Interviewer: The target is a Crinkler effector N-terminal domain-containing protein from Rhizophagus irregularis, possibly just one domain of it: MLGCFVVGKDKVFIIETDRIKTISQLRNSIKVYKKNVFKTFDANQITLWKVDIPVMKKLKINTDTNIAQNFGAVKLKEDFDTIEEYFGTNPTAKHIHVIVYLLLPDTTVSKSK

The starting binder is an antibody Fv: VH: EVQLVESGGGLIQPGGSLRLSCVVSGFSNFLSAFSWIRQAPGKGLEWVSVIKGGDYTHYADSVKGRFTISRDSSQNTLYLQMNSLRAEDTAVYYCARLSKIRPAWGQGTLVTVSS VL: DIQMTQSPSPLSASVGDRVTITCQASQDIEYELNWYQQKPGKAPKLLIHDAFHLQAGVPSRFSGSGSGTDFTFTISSLQPEDIATYYCQQSYSDSSTFGGGTKVEIK

The predicted pose of the binder on its target:
Amino acid sequence: MLGCFVVGKDKVFIIETDRIKTISQLRNSIKVYKKNVFKTFDANQITLWKVDIPVMKKLKINTDTNIAQNFGAVKLKEDFDTIEEYFGTNPTAKHIHVIVYLLLPDTTVSKSK
Amino acid sequence: EVQLVESGGGLIQPGGSLRLSCVVSGFSNFLSAFSWIRQAPGKGLEWVSVIKGGDYTHYADSVKGRFTISRDSSQNTLYLQMNSLRAEDTAVYYCARLSKIRPAWGQGTLVTVSS
Amino acid sequence: DIQMTQSPSPLSASVGDRVTITCQASQDIEYELNWYQQKPGKAPKLLIHDAFHLQAGVPSRFSGSGSGTDFTFTISSLQPEDIATYYCQQSYSDSSTFGGGTKVEIK
Repeated sequence: MLGCFVVGKDKVFIIETDRIKTISQLRNSIKVYKKNVFKTFDANQITLWKVDIPVMKKLKINTDTNIAQNFGAVKLKEDFDTIEEYFGTNPTAKHIHVIVYLLLPDTTVSKSK
Repeated sequence: EVQLVESGGGLIQPGGSLRLSCVVSGFSNFLSAFSWIRQAPGKGLEWVSVIKGGDYTHYADSVKGRFTISRDSSQNTLYLQMNSLRAEDTAVYYCARLSKIRPAWGQGTLVTVSS
Repeated sequence: DIQMTQSPSPLSASVGDRVTITCQASQDIEYELNWYQQKPGKAPKLLIHDAFHLQAGVPSRFSGSGSGTDFTFTISSLQPEDIATYYCQQSYSDSSTFGGGTKVEIK
């Protein structure tokens, strides 16, 4: 099970990983689980970061937070990599494991479709 | 443990062709990204090509149109087809997994392009 | 493609010295810069990924910092076994370009 947190929201949610093998499948599962938040975005506009921090640390995470520096976050870029490769088989309970960012449709970043 | 073993290097004349092979073991995710990196004698590392997913490939400008990366998942083998070879293609060629979590490099195979 | 400019090249230092190598990207690559060590006749070895994350088994005298376009690699106290060529490499794009390398030698 992976604890997930969308930056700009207030709740941590859980994604079950029994049937999710790849980063691409994880991204799609997050999109389906939070469909009201993501309904206007492609899966590629959802950026995922690996972390391992207690759930209460979500209070320190906003759109201006440098999570790579502050929490050792690592971007999950390789869609075909496995979840087990990044998180192992027993992720820490009551932790955030995935931080989720949205790329807005009008962003100037070249990775938007 | 991920292990990569290159083969197929050798001496070839300019304009010739070679196919390099890289056998992957200890790893079952065949859609993962794998790269070729080369190093000319006494020079630095130069990225050559990547393959990932079903059909995604990308090439350095210096080899585009001459080199083709491919893989055969039934054989756990990556290939680099090198055509229209030039003296500046002389290098040790590494296959590598440039992963952040489980990186792996082969020991390299030498390609020498000389008259 | 993203150009990676590495300095100094070469670098001479004494055992016990603090060694610093810099790497500059031609565009913002966030934290997606990695550091490799290569000893003669060997394949490169990943030491640091994403600017400051040490690979397992890498001694704590190795460290990295930086973001955006400017990155630093540090050996806090140079040991004889650290004589090697060091490369930065960006993983921001699919064209995983390397810096020109820094050969570290004992003077």

Where does it sit?

Designer: On loops and helices from Asn66 to Tyr86, with Lys50 on a nearby strand. Every structure and outcome here is computed, with no experiment to confirm it. Numbering is sequential along each chain. HC and LC mark the antibody's heavy and light chains, and unmarked residues are the target's.

Interviewer: What do HC Arg102Lys and LC Ser93Asn do? HC Arg102 rests against Glu85, while LC Ser93 has no lasting contact.

Designer: The pair is predicted to be neutral, so the start remains the working design. Neither new residue keeps a contact, though HC Asn29 gains a hydrogen bond to Glu85, which may offset the loss.

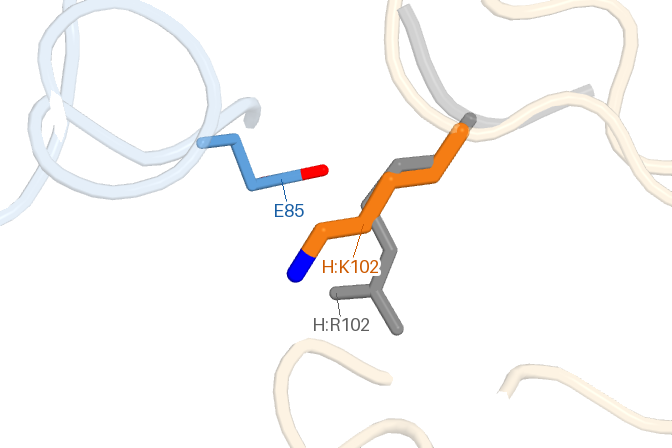
HC Arg102Lys beside Glu85, with the old side chain gray, the new one orange and target residues blue. Only one of the repeated predictions is pictured each time, with dashes for its possible hydrogen bonds; the text counts only contacts that most of the models share.

Interviewer: LC Tyr31 hydrogen-bonds to Asn66 and packs against Ala68. What about LC Tyr31Asp?

Designer: That design is far less likely to bind, by the model, and has no reliable placement. Aspartate probably cannot reach as far as the hydroxyl or replace the ring's packing.

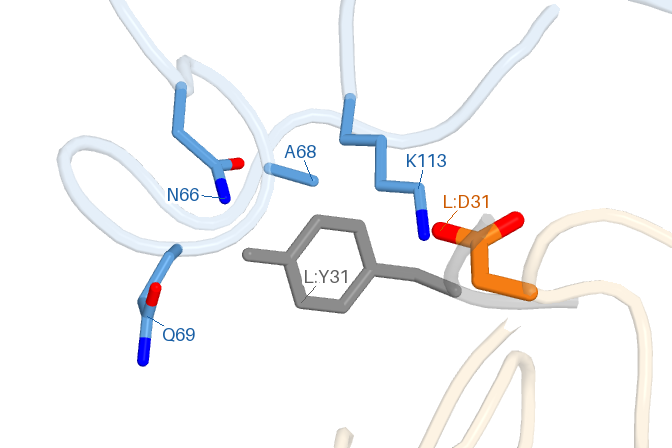
LC Tyr31Asp with Asn66, Ala68, Gln69 and Lys113.

Interviewer: HC Arg97 forms salt bridges with Asp81 and Glu85, and HC Arg102 also touches Glu85. How do HC Arg97His and HC Arg102Glu fare?

Designer: They are predicted to be very harmful, leaving the complex uncertain. Histidine is shorter and mostly uncharged, and glutamate brings negative charge to an acidic patch. Either could be responsible.

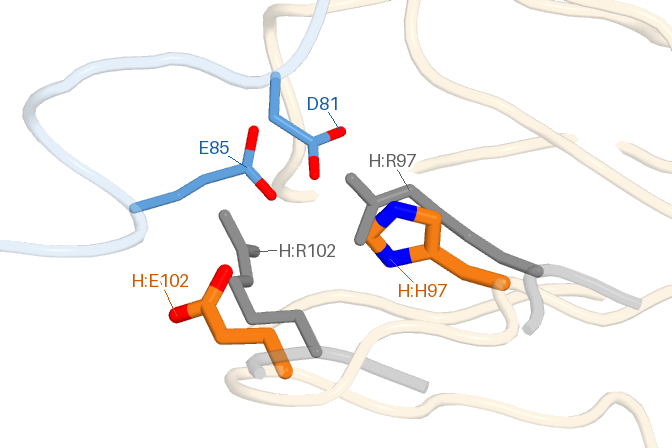
HC Arg97His and HC Arg102Glu with Asp81 and Glu85.

Interviewer: And HC Gly53Met, where the glycine only grazes Phe80?

Designer: It is predicted to be strongly deleterious, and no convincing arrangement emerges. A long side chain may not fit there.

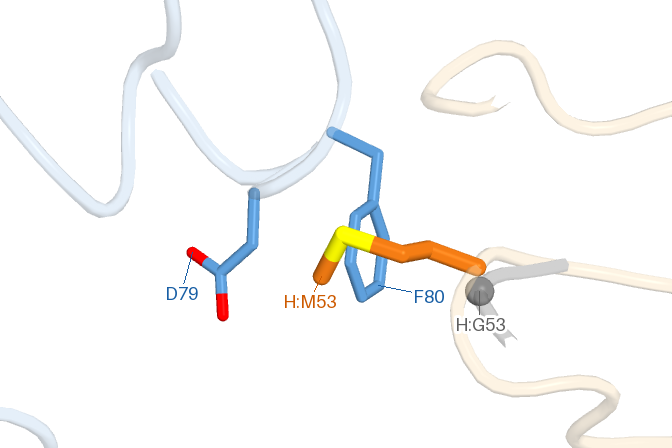
HC Gly53Met laid onto the earlier design's pose, with Asp79 and Phe80.

Interviewer: In CDR-H3, HC Ile101 packs against Glu85 and Tyr86, and HC Arg102 against Glu85. What happens with HC Ile101Phe and HC Arg102Lys?

Designer: This pair is predicted to be beneficial and gives the new working design. HC Phe101 keeps both neighbors and reaches Lys50, while HC Lys102 stays on Glu85. Hydrogen bonds appear from HC Ser99 to Glu85 and LC Tyr31 to Gln69. However, LC Ser91 loses its backbone bond to Lys77, and LC Asp94 comes near the like-charged Glu78. The ring's broader surface may help, but it isn't tested alone.

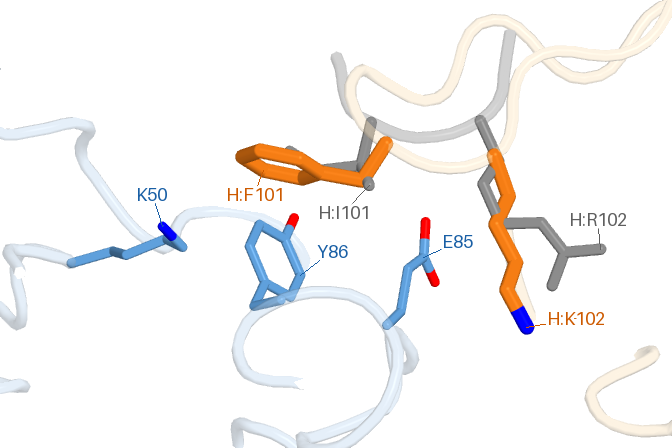
HC Ile101Phe and HC Arg102Lys with Lys50, Glu85 and Tyr86.

Interviewer: HC Ser32 brushes Phe80 and Asp81. How does HC Ser32Trp do?

Designer: By the model, it is much less likely to bind. Its placement is unreliable, perhaps because tryptophan crowds a space suited to serine.

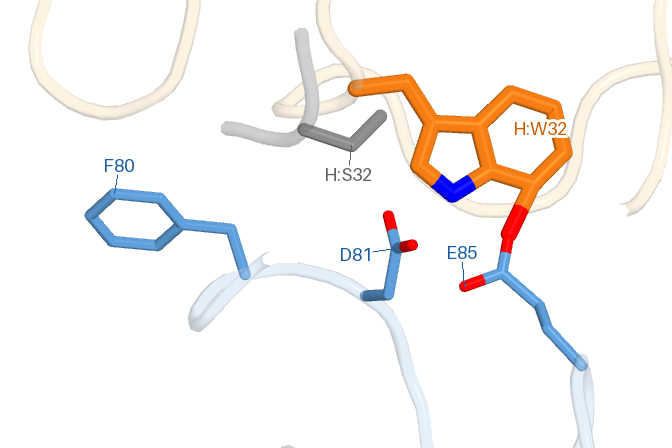
HC Ser32Trp with Phe80, Asp81 and Glu85.

Interviewer: Take LC Tyr31Trp with LC Phe52Leu. The tyrosine bonds to Asn66 and Gln69 and packs on Ala68, while the phenylalanine skims Ala68 and Gly72.

Designer: Together they are predicted to be highly deleterious, with no dependable complex. Tryptophan, like aspartate earlier, lacks tyrosine's hydroxyl, which may matter, though the leucine could contribute.

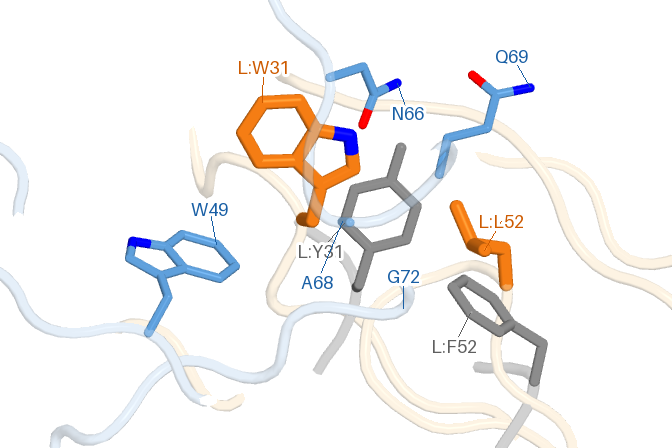
LC Tyr31Trp and LC Phe52Leu with Trp49, Asn66, Ala68, Gln69 and Gly72.

Interviewer: HC Leu31 lies against Phe80. What about HC Leu31Val?

Designer: That is predicted to be harmless but brings no gain, so the leucine stays. Valine still packs on Phe80, suggesting a smaller hydrophobic group suffices.

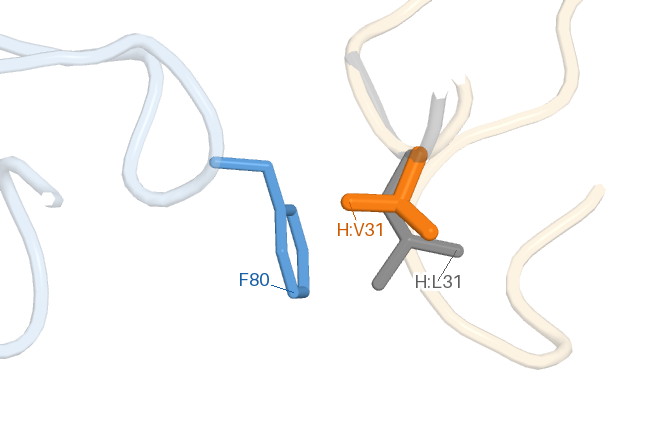
HC Leu31Val with Phe80.

Interviewer: HC Asn29 hydrogen-bonds to the Phe80 backbone and packs on Thr82, and HC Gly53 grazes Phe80. What comes of HC Asn29Met with HC Gly53Asp?

Designer: The design is far less likely to bind, by the model, and finds no clear position. Methionine's side chain cannot replace the amide's bond, and aspartate adds charge near an acidic loop. Their effects can't be separated.

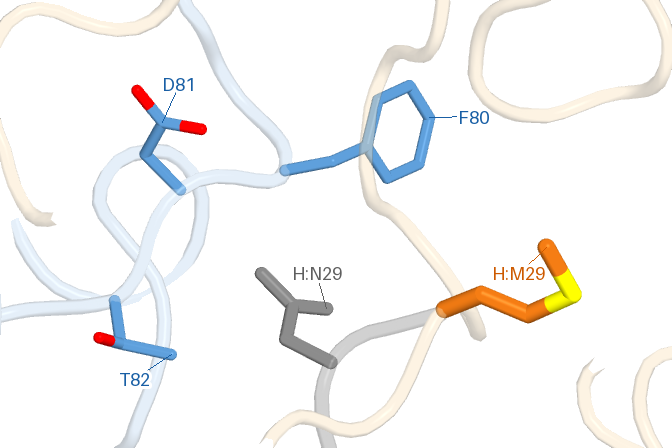
HC Asn29Met laid onto the earlier design's pose, with Phe80, Asp81 and Thr82.

Interviewer: Suppose HC Gly53Asp, again beside Phe80, comes with HC Phe101Asn, replacing the ring against Lys50, Glu85 and Tyr86?

Designer: That combination is predicted to be severely harmful, and its docking is uncertain. A small polar residue probably sacrifices the packing on Tyr86, but the aspartate is also suspect.

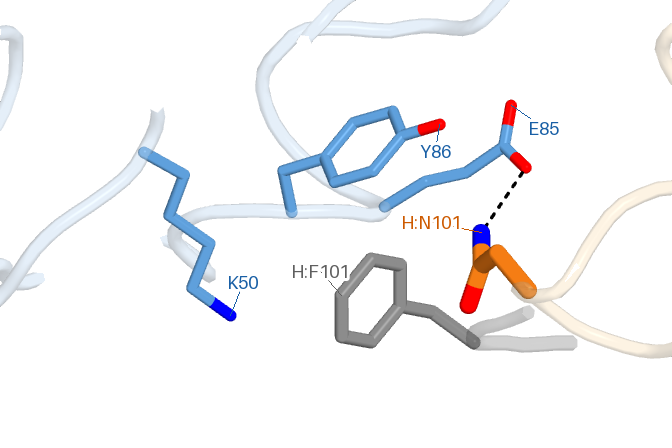
HC Phe101Asn with Lys50, Glu85 and Tyr86.

Interviewer: In CDR-L2, LC Asp50 lightly touches Val74. LC His53 packs on Gly72 and Val74 and bonds to the Gly72 backbone. What about LC Asp50Trp with LC His53Leu?

Designer: They are predicted to be strongly deleterious, without a trustworthy complex. Leucine cannot make that hydrogen bond, and tryptophan may be too bulky. Neither is tested separately.

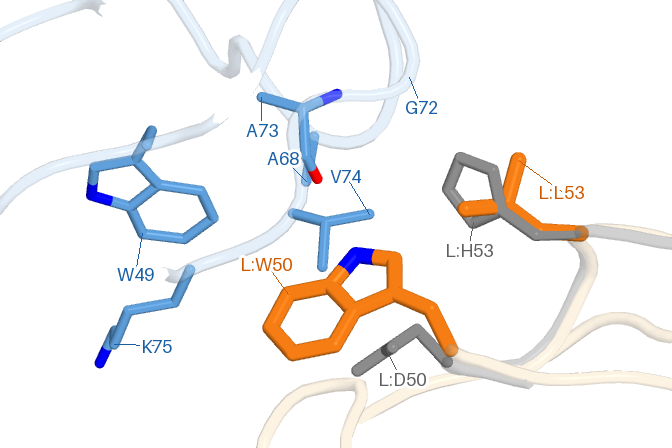
LC His53Leu and LC Asp50Trp laid onto the earlier design's pose, with Trp49, Ala68, Gly72, Ala73, Val74 and Lys75.

Interviewer: How about HC Phe101Leu with LC Tyr92Glu? The phenylalanine touches Lys50, Glu85 and Tyr86, and the tyrosine's backbone bonds to Lys77.

Designer: By the model, this is about as likely to bind, so the working design stands. HC Leu101 touches only Tyr86, and HC Lys102 leaves Glu85. LC Glu92 keeps the backbone bond and forms a salt bridge with Lys77, while LC Glu32 loses its own. Gains and losses may cancel.

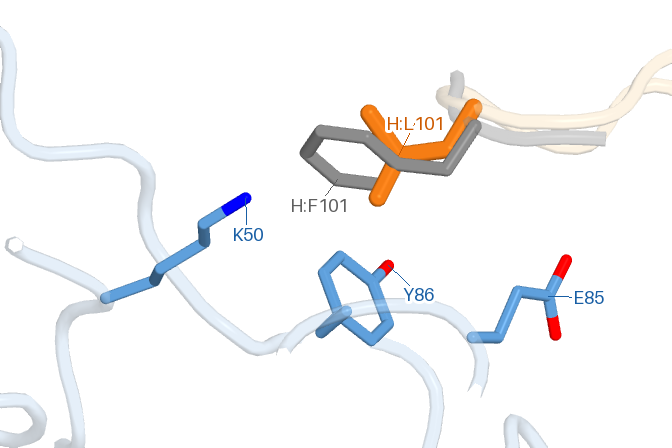
HC Phe101Leu with Lys50, Glu85 and Tyr86.

Interviewer: HC Lys52 forms a salt bridge with Glu78, and LC Phe52 skims Ala68 and Gly72. What do HC Lys52Asn and LC Phe52Met do?

Designer: They are predicted to be very harmful, leaving the placement in doubt. Losing the charge opposite Glu78 is a plausible cause, although losing the ring could also matter.

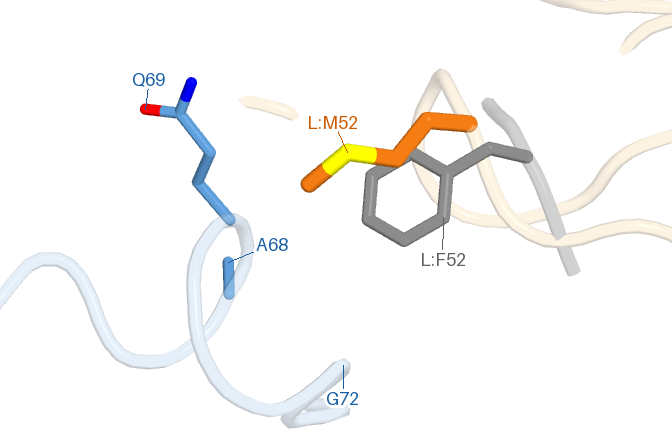
LC Phe52Met with Ala68, Gln69 and Gly72.

Interviewer: And HC Ser32His with HC Gly53Phe? Both old residues just brush Phe80, and the serine also brushes Asp81.

Designer: That design is much less likely to bind, by the model. HC His32 packs on Asp81 and HC Phe53 on Phe80, while HC Asn29 loses Thr82. The contacts don't explain so large a drop, though crowding would fit the earlier bulky substitutions at both positions.

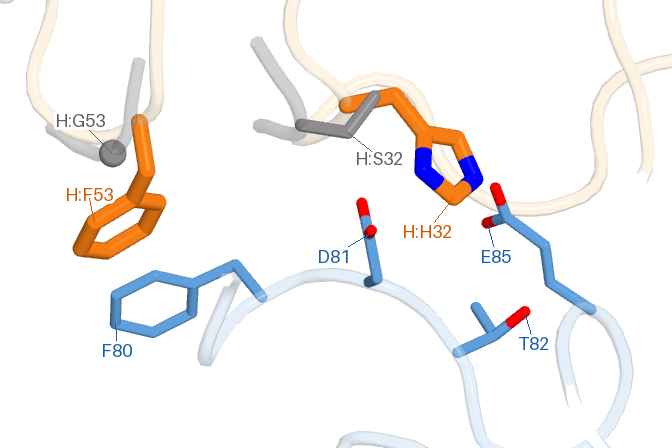
HC Ser32His and HC Gly53Phe with Phe80, Asp81, Thr82 and Glu85.

Interviewer: What about HC Gly53Asn, at that same light contact with Phe80?

Designer: It is predicted to be neutral and isn't kept. The asparagine packs on Phe80, and HC Phe101 picks up Val74. So glycine isn't essential: a compact, uncharged side chain seems to fit, whereas designs with larger or acidic ones fare badly.

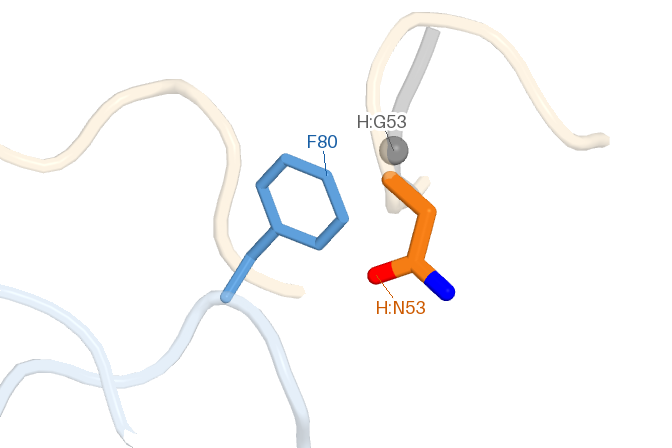
HC Gly53Asn with Phe80.

Interviewer: HC Ser28, in CDR-H1, has no persistent target contact. What does HC Ser28Asp do?

Designer: The mutation is predicted to be helpful and joins the working design. Aspartate makes no lasting contact either, so the contacts leave the gain unexplained.

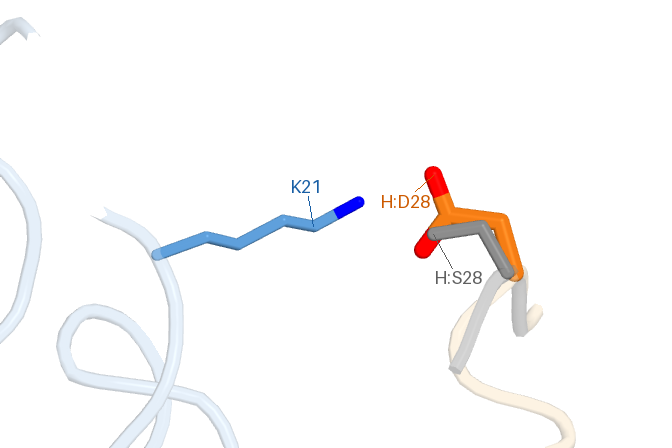
HC Ser28Asp with Lys21.

Interviewer: Neither LC Gln55 nor LC Ser96 steadily touches the target. What about LC Gln55Lys with LC Ser96Lys?

Designer: This design is more likely to bind, by the model, and becomes the working design. LC Lys55 makes no steady contact, but LC Lys96 forms a salt bridge with Glu78, possibly offsetting the repulsion from LC Asp94. That is the likelier explanation, though neither mutation is isolated.

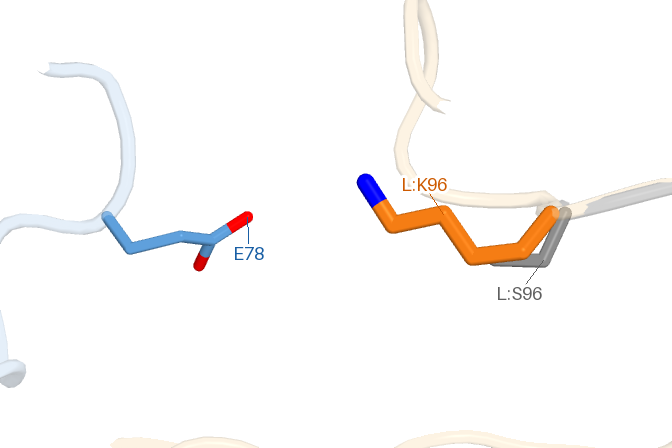
LC Ser96Lys with Glu78.

Interviewer: Which design is best overall?

Designer: The one carrying HC Ser28Asp, HC Ile101Phe, HC Arg102Lys, LC Gln55Lys and LC Ser96Lys. By the model, it is far more likely to bind than the start, and its interface is confidently predicted. Its sequence is: VH: EVQLVESGGGLIQPGGSLRLSCVVSGFDNFLSAFSWIRQAPGKGLEWVSVIKGGDYTHYADSVKGRFTISRDSSQNTLYLQMNSLRAEDTAVYYCARLSKFKPAWGQGTLVTVSS VL: DIQMTQSPSPLSASVGDRVTITCQASQDIEYELNWYQQKPGKAPKLLIHDAFHLKAGVPSRFSGSGSGTDFTFTISSLQPEDIATYYCQQSYSDSKTFGGGTKVEIK

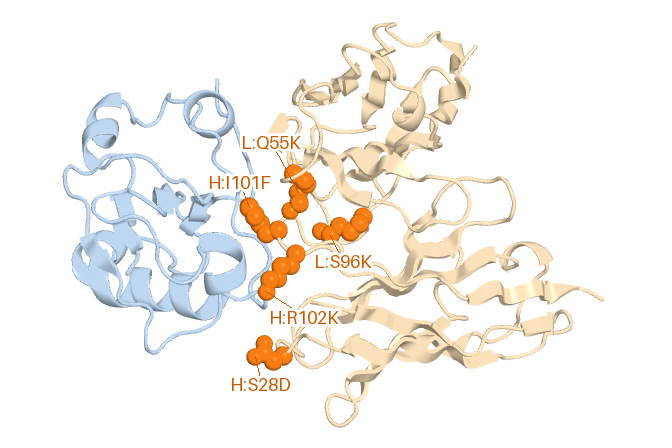
The whole final complex, with the target pale blue, the binder pale orange and side chains that differ from the start as orange spheres.

Interviewer: So what does this target want from a binder?

Designer: The predictions favor matching its charges: HC Arg97 opposite Asp81 and Glu85, HC Lys102 beside Glu85, HC Lys52 and LC Lys96 opposite Glu78, and LC Glu30 and LC Glu32 opposite Lys75 and Lys77.

They favor hydrophobic packing from HC Phe101 on Lys50 and Tyr86, and from leucine or valine at HC 31 on Phe80. Hydrogen bonds complete the interface: LC Tyr31 to Asn66 and Gln69, HC Ser99 to Glu85, HC Asn29 and LC His53 to the target's backbone, and the LC Tyr92 backbone to Lys77.

They argue against bulk at HC 32 and HC 53, and against replacing LC Tyr31. With less certainty, since those mutations come in pairs, they also disfavor stripping hydrogen-bonding groups from HC 29 or LC 53, and removing positive charge or adding negative charge opposite the acidic stretch from Glu78 to Glu85.